Substitutions in a minibinder against a ProQ/FINO family protein

Target, a ProQ/FINO family protein from the Rhizobium/Agrobacterium group: MRTLRNSRKFKIYKQARRELTTRFPSAFPRSGKRPALKVGILEDIRSAGELRISMTSCRRFLSIWTRSTAYLVNMTAGKPRVGLDGCQAGCVSDGHHREARATLTRRKSAKGKAAHLIEDFNS

Starting design, a minibinder of 63 residues: MTKEEKIIAVLKEFVKLVKSGAKQSVIDEYLSKAPEEVKEEVEIFIDFYEGGGKKKVEDYLEN

Computed backbone of the complex, before any changes:
């Protein structure tokens, strides 16, 4: 029996999430909506230094965190991007807004359409 | 129930809600009611699920 909890990728994400939500709670809140993040925030994390995790782990964290539904919803909310301190740091471009909305729409349609398509194919 | 069993139960219902096309507000409300002791790890699994680990999470739940 395989267990996802023991996978290296899962453990790395869990560890990075714990550290980054503790160090930068304004940018990475543990609950609630996830604010749109400053373009280049990875370099700000590097500059802050004194992390227990590698920058590779931070990059992997961001790739998962920014694909979450909680993050994408906020990308479409018309709110500014925030830096590590929670202060406004740029905006969400029209392109990024549309991309986030398209992703959310695709996820909603895939849920409903997958159930319908399976029924259609089996009928 | 063990902590792992609680996590699996919450995640099974989460996946069921997602596949049935439930609105995100319904999913969020259900998750808000999860036992506090498992909320953090449930969120981590969900992040991983949405971030490209969907099949791995589903396989974990179906064993």
């Amino acid at each position: 029996m395989r267990t996802l909890r023991n996978s290296r990728k899962f453990k790395i994400y869990k560890q990075a999430r714990r550290e980054l939500t503790t160090r930068f709670p304004s940018a990475f809140p543990r609950s609630g909506k996830r604010p749109a993040l400053k373009v280049g925030i990875l370099e700000d994390i590097r500059s802050a230094g004194e992390l227990r995790i590698s920058m590779t782990s931070c990059r992997r964290f961001l790739s998962i965190w920014t694909r979450s539904t909680a993050y994408l919803v906020n990308m479409t909310a018309g709110k500014p991007r925030v830096g590590l301190d929670g202060c406004q740091a740029g905006c969400v471009s029209d392109g990024h807004h549309r991309e986030a909305r398209a992703t959310l729409t695709r996820r909603k349609s895939a849920k409903g359409k997958a159930a319908h398509l399976i029924e259609d194919f089996n009928s | 129930m063990t902590k792992e069993e609680k996590i699996i139960a919450v995640l099974k219902e989460f996946v069921k809600l997602v596949k049935s096309g439930a609105k995100q507000s319904v999913i969020d409300e259900y998750l808000s009611k999860a036992p506090e002791e498992v909320k953090e790890e449930v969120e981590i699994f969900i992040d991983f699920y949405e971030g490209g680990g969907k099949k791995k999470v589903e396989d974990y739940l179906e064993n």

The target site is largely helical and positively charged. Its Phe10, Tyr13 and Ile64 offer nonpolar surface among Lys9, Lys14, Arg17 and Arg34, with Thr69 and Arg107 extending the site. The starting binder meets it mainly through helix 3, while helix 4 lies against the target's N-terminal residues.

Every structure and outcome here is a computed view of the interface, not a laboratory measurement. Each variant puts substitutions into the working design, meaning the best binder so far.

1. I44Y/F48M changes two helix 3 residues: Ile44, which rests against target Phe10, Tyr13, Lys14 and Arg17, and Phe48, which meets target Leu4, Lys9, Phe10 and Ile64. Does the variant bind better or worse than the working design? Prediction: Much worse, so the starting design stays. No reliable binding arrangement emerges. A bulky, polar tyrosine may fit poorly at 44, and methionine lacks the flat ring at 48, but the two effects cannot be separated.

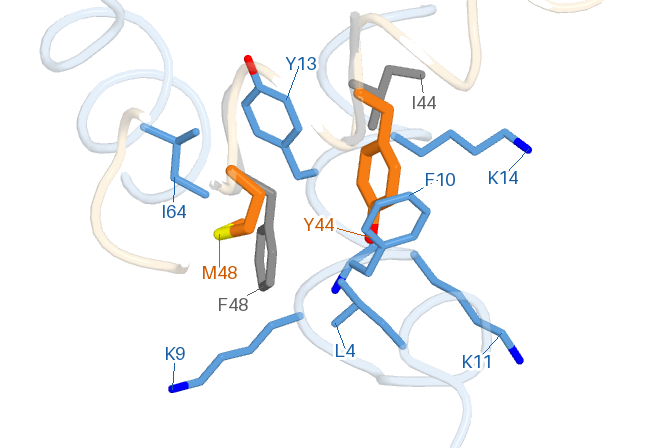
I44Y/F48M laid onto the earlier pose near target Phe10, Tyr13 and Ile64, with old side chains gray, new ones orange and target residues blue. Throughout, dashed lines are the polar contacts of just the one model drawn; some don't hold up in repeat predictions, and the text doesn't count them.

2. In E43H/I44V/D47M/D59N, helix 3 gives up Ile44, Glu43 (paired with target Arg17) and Asp47 (hydrogen-bonded to target Tyr13, paired with Arg17 and Arg34). Asp59 in helix 4 has no steady partner. Is the effect on affinity enhancing, neutral or detrimental? Prediction: Strongly detrimental, and the variant is dropped. Its placement is uncertain. Removing acids that face arginines plausibly costs attraction, and the shorter valine may pack less fully.

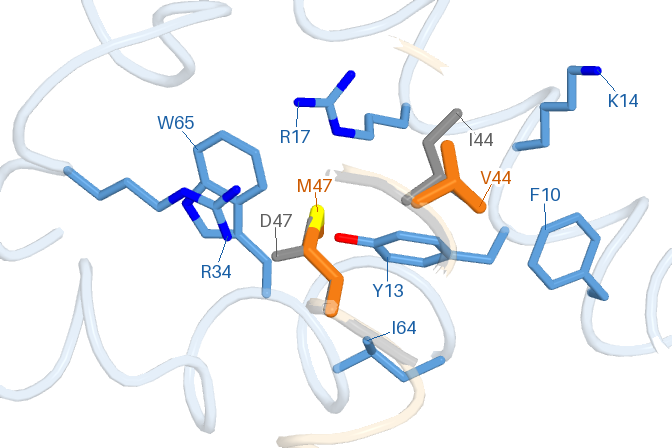
D47M and I44V laid onto the earlier pose near target Phe10, Tyr13, Arg17 and Arg34.

3. E43D/K56F shortens the helix 3 acid paired with target Arg17 and replaces helix 4's Lys56, which touches target Leu4 and sits near target Lys9. Would the complex be more or less stable? Prediction: More stable, and this becomes the working design. Binder Asp43 only grazes target Arg17 and Arg30, and Phe56 has no steady contact. New contacts do not explain the gain, though relief of repulsion between the lysines might.

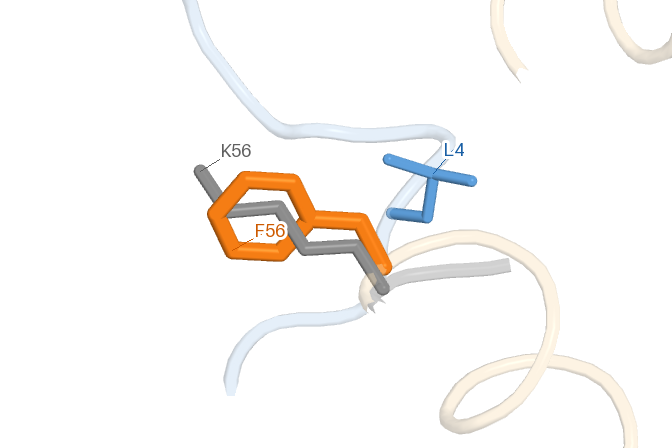
K56F shown with target Leu4.

4. E40Y/I44K replaces helix 3's Glu40, salt-bridged to target Arg18 and Arg30, and Ile44, nestled among target Phe10, Tyr13, Lys14 and Arg17. Is this variant worth pursuing for binding? Prediction: No, it binds much more weakly. There is no dependable model of its contacts. Removing an acid while putting lysine among positive side chains probably works against the site's charge.

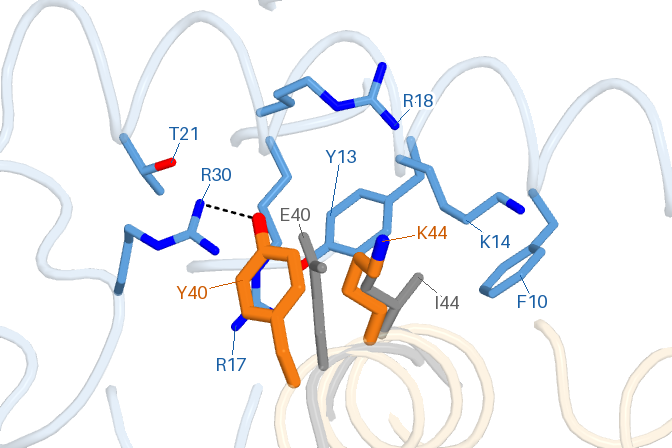
E40Y/I44K shown with target Phe10, Lys14, Arg17, Arg18 and Arg30.

5. F48M/E50N alters helix 3 at Phe48, which touches target Lys9, Phe10, Tyr13 and Ile64, and at Glu50, which hydrogen-bonds to target Thr69 and, through its backbone, Arg107. Does binding improve or drop? Prediction: It drops sharply, and the working design stands. The binder shifts, with Met48 reaching only target Phe10 and Asn50 keeping only the backbone bond to target Arg107. Reduced packing and the lost bonds to target Thr69 may both contribute.

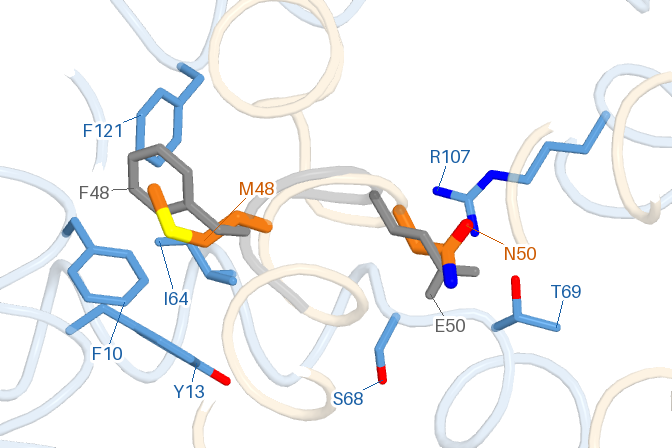
F48M/E50N shown with target Phe10, Ile64, Thr69 and Arg107.

6. Q24M/E41R/F48Y/V57L replaces helix 2's Gln24, which touches target Thr69, and helix 3's Glu41 and Phe48, which respectively pair with target Lys14 and cover the patch around target Phe10. Helix 4's Val57 now lacks steady contact. Is this enhancing, neutral or detrimental? Prediction: Highly detrimental, so nothing is kept. No trustworthy arrangement results. Charge reversal opposite a lysine is a likely liability, as is a hydroxyl on a nonpolar patch.

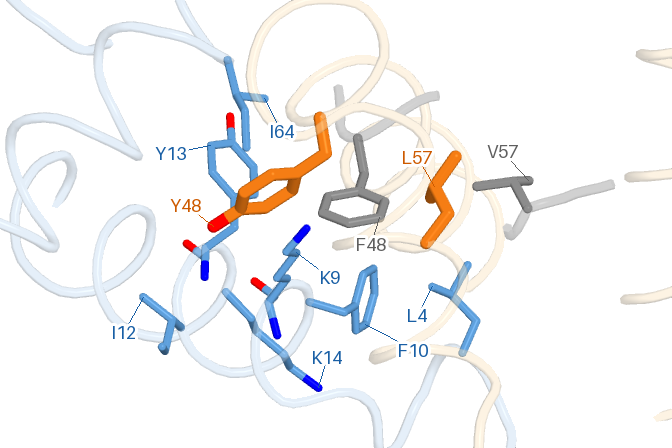
F48Y and V57L laid onto the earlier pose near target Leu4, Phe10, Tyr13 and Ile64.

7. I7E/Y60F changes Ile7 in binder helix 1 and Tyr60 in helix 4, neither in steady contact with the target. Would the complex gain or lose stability? Prediction: It loses a great deal, and the variant is set aside. The binder docks differently, with Glu7 pairing with target Lys14 and Arg17, and Phe60 meeting target Phe10. The new acid may disturb the binder's own packing or favor a poorer orientation.

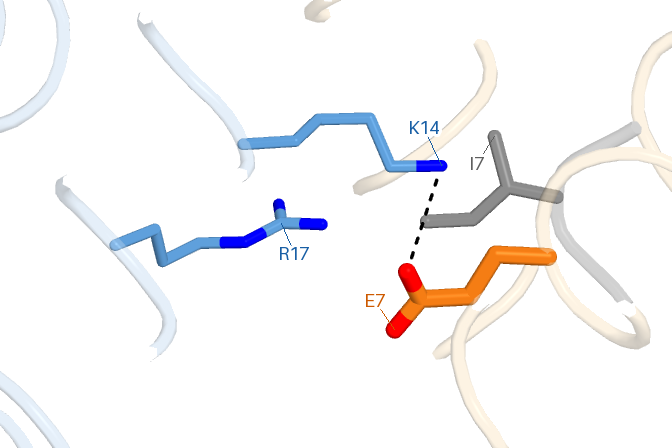
I7E shown with target Lys14 and Arg17, the old binder laid onto the new pose.

8. I44T/Y60F replaces binder Ile44, seated against target Phe10, Tyr13, Lys14 and Arg17, along with the unengaged Tyr60. Is it worth taking forward for binding? Prediction: No, binding is far weaker. The binder cannot be placed with confidence. Threonine may be too small and polar for this spot, although Y60F also appears in the previous variant and could share responsibility.

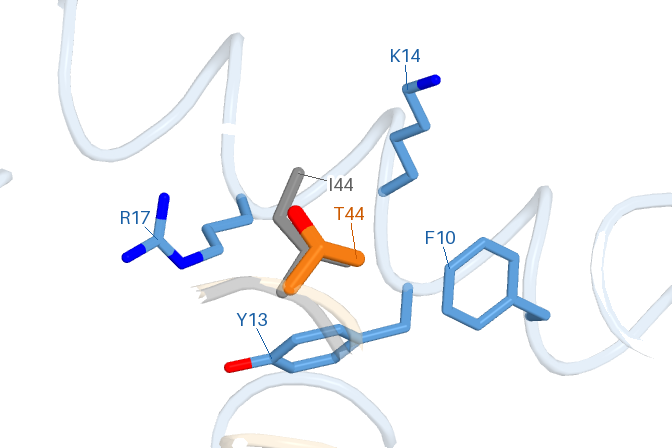
I44T laid onto the earlier pose near target Phe10, Tyr13, Lys14 and Arg17.

9. S20E/V57Y changes Ser20 in binder helix 1, which brushes target Lys111 and Ala115, and Val57 in helix 4, which has no steady partner. Is binding better or worse? Prediction: Far worse, leaving the working design in place. Neither new residue engages the target, but the binder shifts and its Gln24 leaves target Thr69. The contacts do little to explain so large a drop.

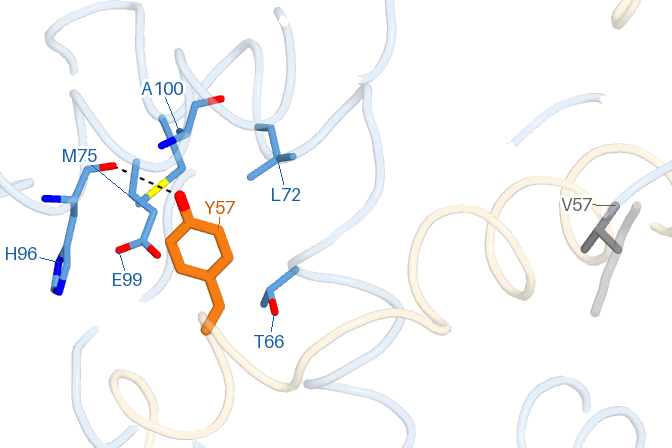
V57Y shown with target Thr66, Leu72 and Met75, the old binder laid onto the new pose.

10. F14W/L17M/E29D/F45H changes Phe14 and Leu17 in helix 1 and Glu29 in helix 2, all without steady target contact, plus helix 3's Phe45, which lies on target Phe10. Is the effect enhancing, neutral or detrimental? Prediction: Enhancing, and all four enter the working design. Binder His45 still lies on target Phe10, while the others remain unengaged. The contacts leave the gain unexplained; it might arise within the binder's fold.

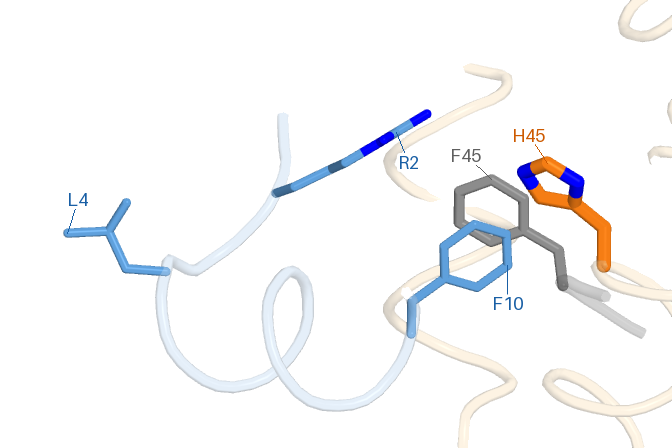
F45H shown with target Arg2, Leu4 and Phe10.

11. Y49H/E50H replaces helix 3 neighbors: Tyr49, with no steady contact, and Glu50, hydrogen-bonded to target Thr69 and Arg107. Would the complex be more or less stable? Prediction: Much less stable, so neither is retained. Binder His49 finds no partner, and His50 simply leans on target Arg107. As the binder shifts, its Glu40 loses target Arg30, and its Phe56 loses the working design's contacts with target Asn6 and Ser7. Releasing target Thr69 may contribute to this movement.

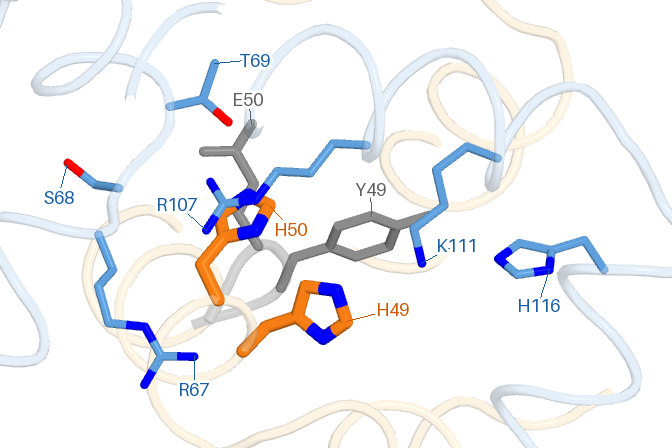
Y49H/E50H shown with target Ser68, Thr69 and Arg107.

12. Y60K/E62K puts lysines at Tyr60 in binder helix 4 and Glu62 in the following loop, neither of which steadily touches the target. Is this variant worth pursuing for binding? Prediction: Yes, it binds better and becomes the working design. Binder Lys60 just skims target Phe10, and Lys62 has no steady partner. Added positive charge is no obvious match for this site, so the benefit may be indirect, through an accompanying shift in how the binder sits.

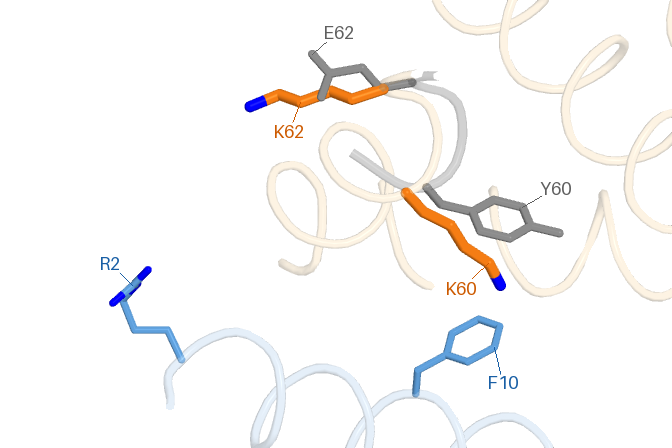
Y60K/E62K shown with target Arg2 and Phe10.

13. E50T/F56R removes helix 3's Glu50, which now adds contact with target Ser68 and a salt bridge with target Arg107 to its hydrogen bonds, and helix 4's Phe56, which covers target Asn6, Ser7 and Phe10. Does binding improve or drop? Prediction: It drops steeply, and the variant is discarded. In a different docking, binder Thr50 meets target Arg106, Arg107 and Ala110, while Arg56 has no steady contact. Lost hydrogen bonds, lost ring packing and renewed positive charge at 56 are all possible causes.

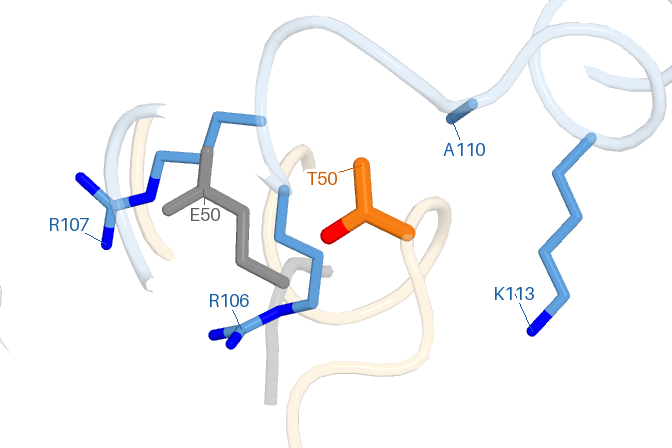
E50T shown with target Arg106, Arg107 and Ala110, the old binder laid onto the new pose.

14. K19E/D47S changes helix 1's unengaged Lys19 and helix 3's Asp47, which bonds to target Tyr13, Arg17 and Arg34. Is this enhancing, neutral or detrimental for affinity? Prediction: Strongly detrimental, so the working design stays. Binder Ser47 touches target Tyr13 and hydrogen-bonds to Arg34, while binder Glu19 reaches target Ala114 and Ala115. The binder shifts, and its Glu40 and Asp43 take over the arginine pairings. They may compensate poorly for an aspartate placed to hold the tyrosine and both arginines together.

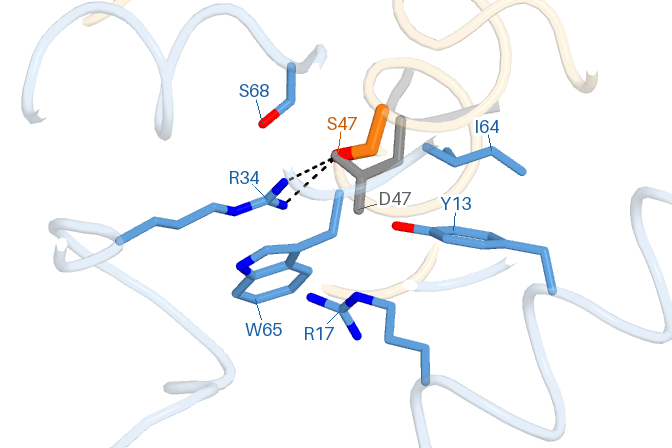
D47S shown with target Tyr13, Arg17 and Arg34.

15. A22D/K23S alters Ala22 and Lys23, in the loop after binder helix 1, where neither has a steady target contact. Would the complex be more or less stable? Prediction: About equally stable, and the pair is not adopted. Binder Asp22 lightly brushes target Lys111, Ser23 remains free, and binder Glu50 loses its salt bridge with target Arg107. This loop seems peripheral enough to tolerate the change.

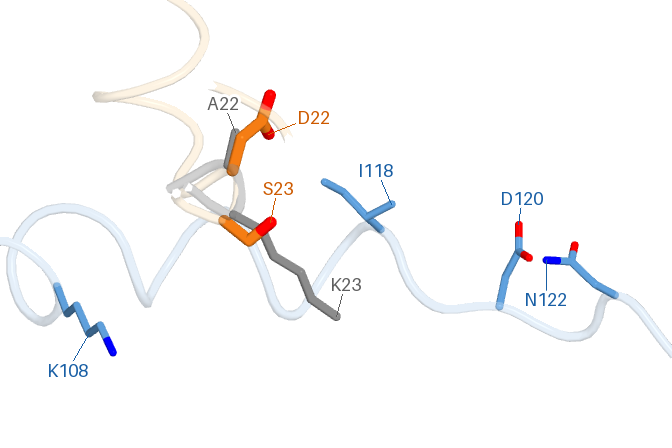
A22D/K23S shown with target Lys108, Ile118 and Asp120.

16. K19A/G51I replaces the binder's unengaged Lys19 and helix 3's Gly51, which only just reaches target Ile64 and Arg67. Does it merit pursuing for binding? Prediction: No, it binds far worse. Binder Ile51 presses against those same residues, and the binder shifts. Contacts form with target Leu4 and Leu117, but binder Asp47 loses target Arg17 and Phe56 loses target Asn6. The branched side chain may wedge helix 3 out of position.

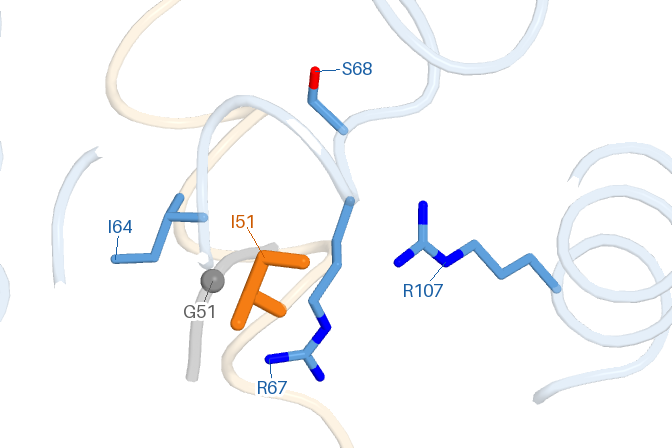
G51I shown with target Ile64, Arg67 and Ser68.

17. V18D/H45V changes helix 1's Val18, which has no steady partner, and helix 3's His45, which rests on target Phe10. Does the variant bind better or worse? Prediction: Worse, and it is not kept. Binder Asp18 pairs with target Lys111 and Val45 still touches target Phe10, but binder Glu50 loses target Ser68 and its bonds to Arg107. The new salt bridge may compete with those contacts, or valine may replace a ring poorly.

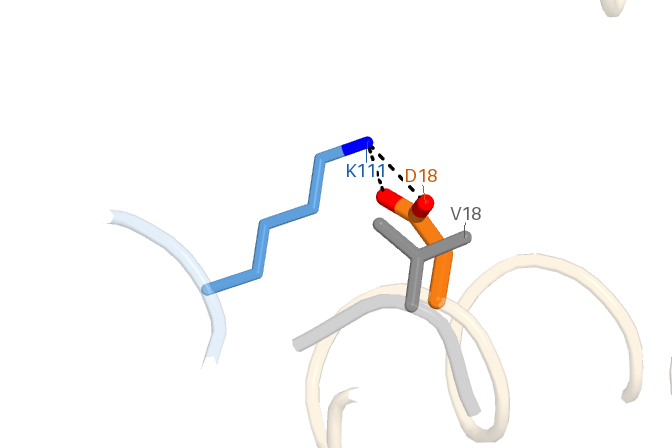
V18D shown with target Lys111.

18. K19R/S20N/Q24K/E50R changes the binder's unengaged Lys19 and Ser20, its Gln24 on target Thr69, and its Glu50 against target Ser68, Thr69 and Arg107. Is the effect enhancing, neutral or detrimental? Prediction: Neutral, so the working design stands. Binder Arg50 lies against target Arg107 despite their like charges, and binder Lys24 touches target Thr69 and Val73. Binder Arg19 grazes target Ala110, while Asn20 stays free. Packing by the long side chains may offset the lost bonds, suggesting that glutamate at 50 is replaceable in some settings.

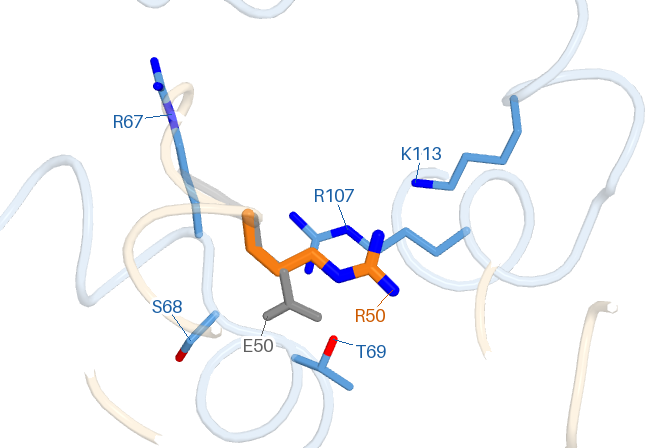
E50R shown with target Ser68, Thr69 and Arg107.

The best design overall is variant 12, which carries F14W/L17M/E29D/E43D/F45H/K56F/Y60K/E62K and is predicted to bind far better than the starting design.

Final sequence: MTKEEKIIAVLKEWVKMVKSGAKQSVIDDYLSKAPEEVKEEVDIHIDFYEGGGKKFVEDKLKN

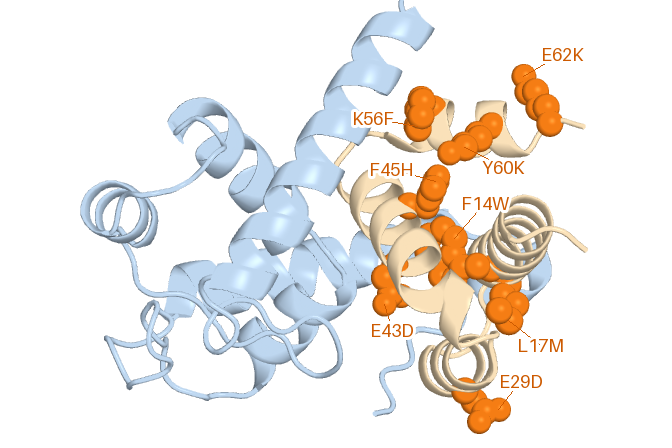
The whole final complex, with the target pale blue, the binder pale orange and side chains that differ from the start as orange spheres.

The predictions favor a binder whose helix 3 combines nonpolar packing with acids facing the target's positive charges. Binder Ile44 fits against target Phe10, Tyr13, Lys14 and Arg17, and binder Phe48 against target Lys9, Phe10 and Ile64. Rings at binder positions 45 and 56 add to the packing around target Phe10. Among the binder's acids, Glu40 pairs with target Arg18 and Arg30, Glu41 with target Lys14 and Arg18, and Asp47 with target Arg17 and Arg34 while hydrogen-bonding to Tyr13. Binder Glu50 holds target Thr69 and Arg107, with Gln24 alongside, although a variant containing Arg50 and Lys24 does about as well.

The predictions disfavor variants that replace binder Ile44 or Phe48, remove the acids at 40, 41 or 47, put asparagine, histidine or threonine at 50, add bulk at Gly51, or place a positive charge at 56. Because every variant combines substitutions, these preferences are inferences about individual positions. The predicted gains all leave the binder's Ile44, Asp47 and Phe48 intact, whereas added contacts elsewhere do not reliably help when they disturb existing ones.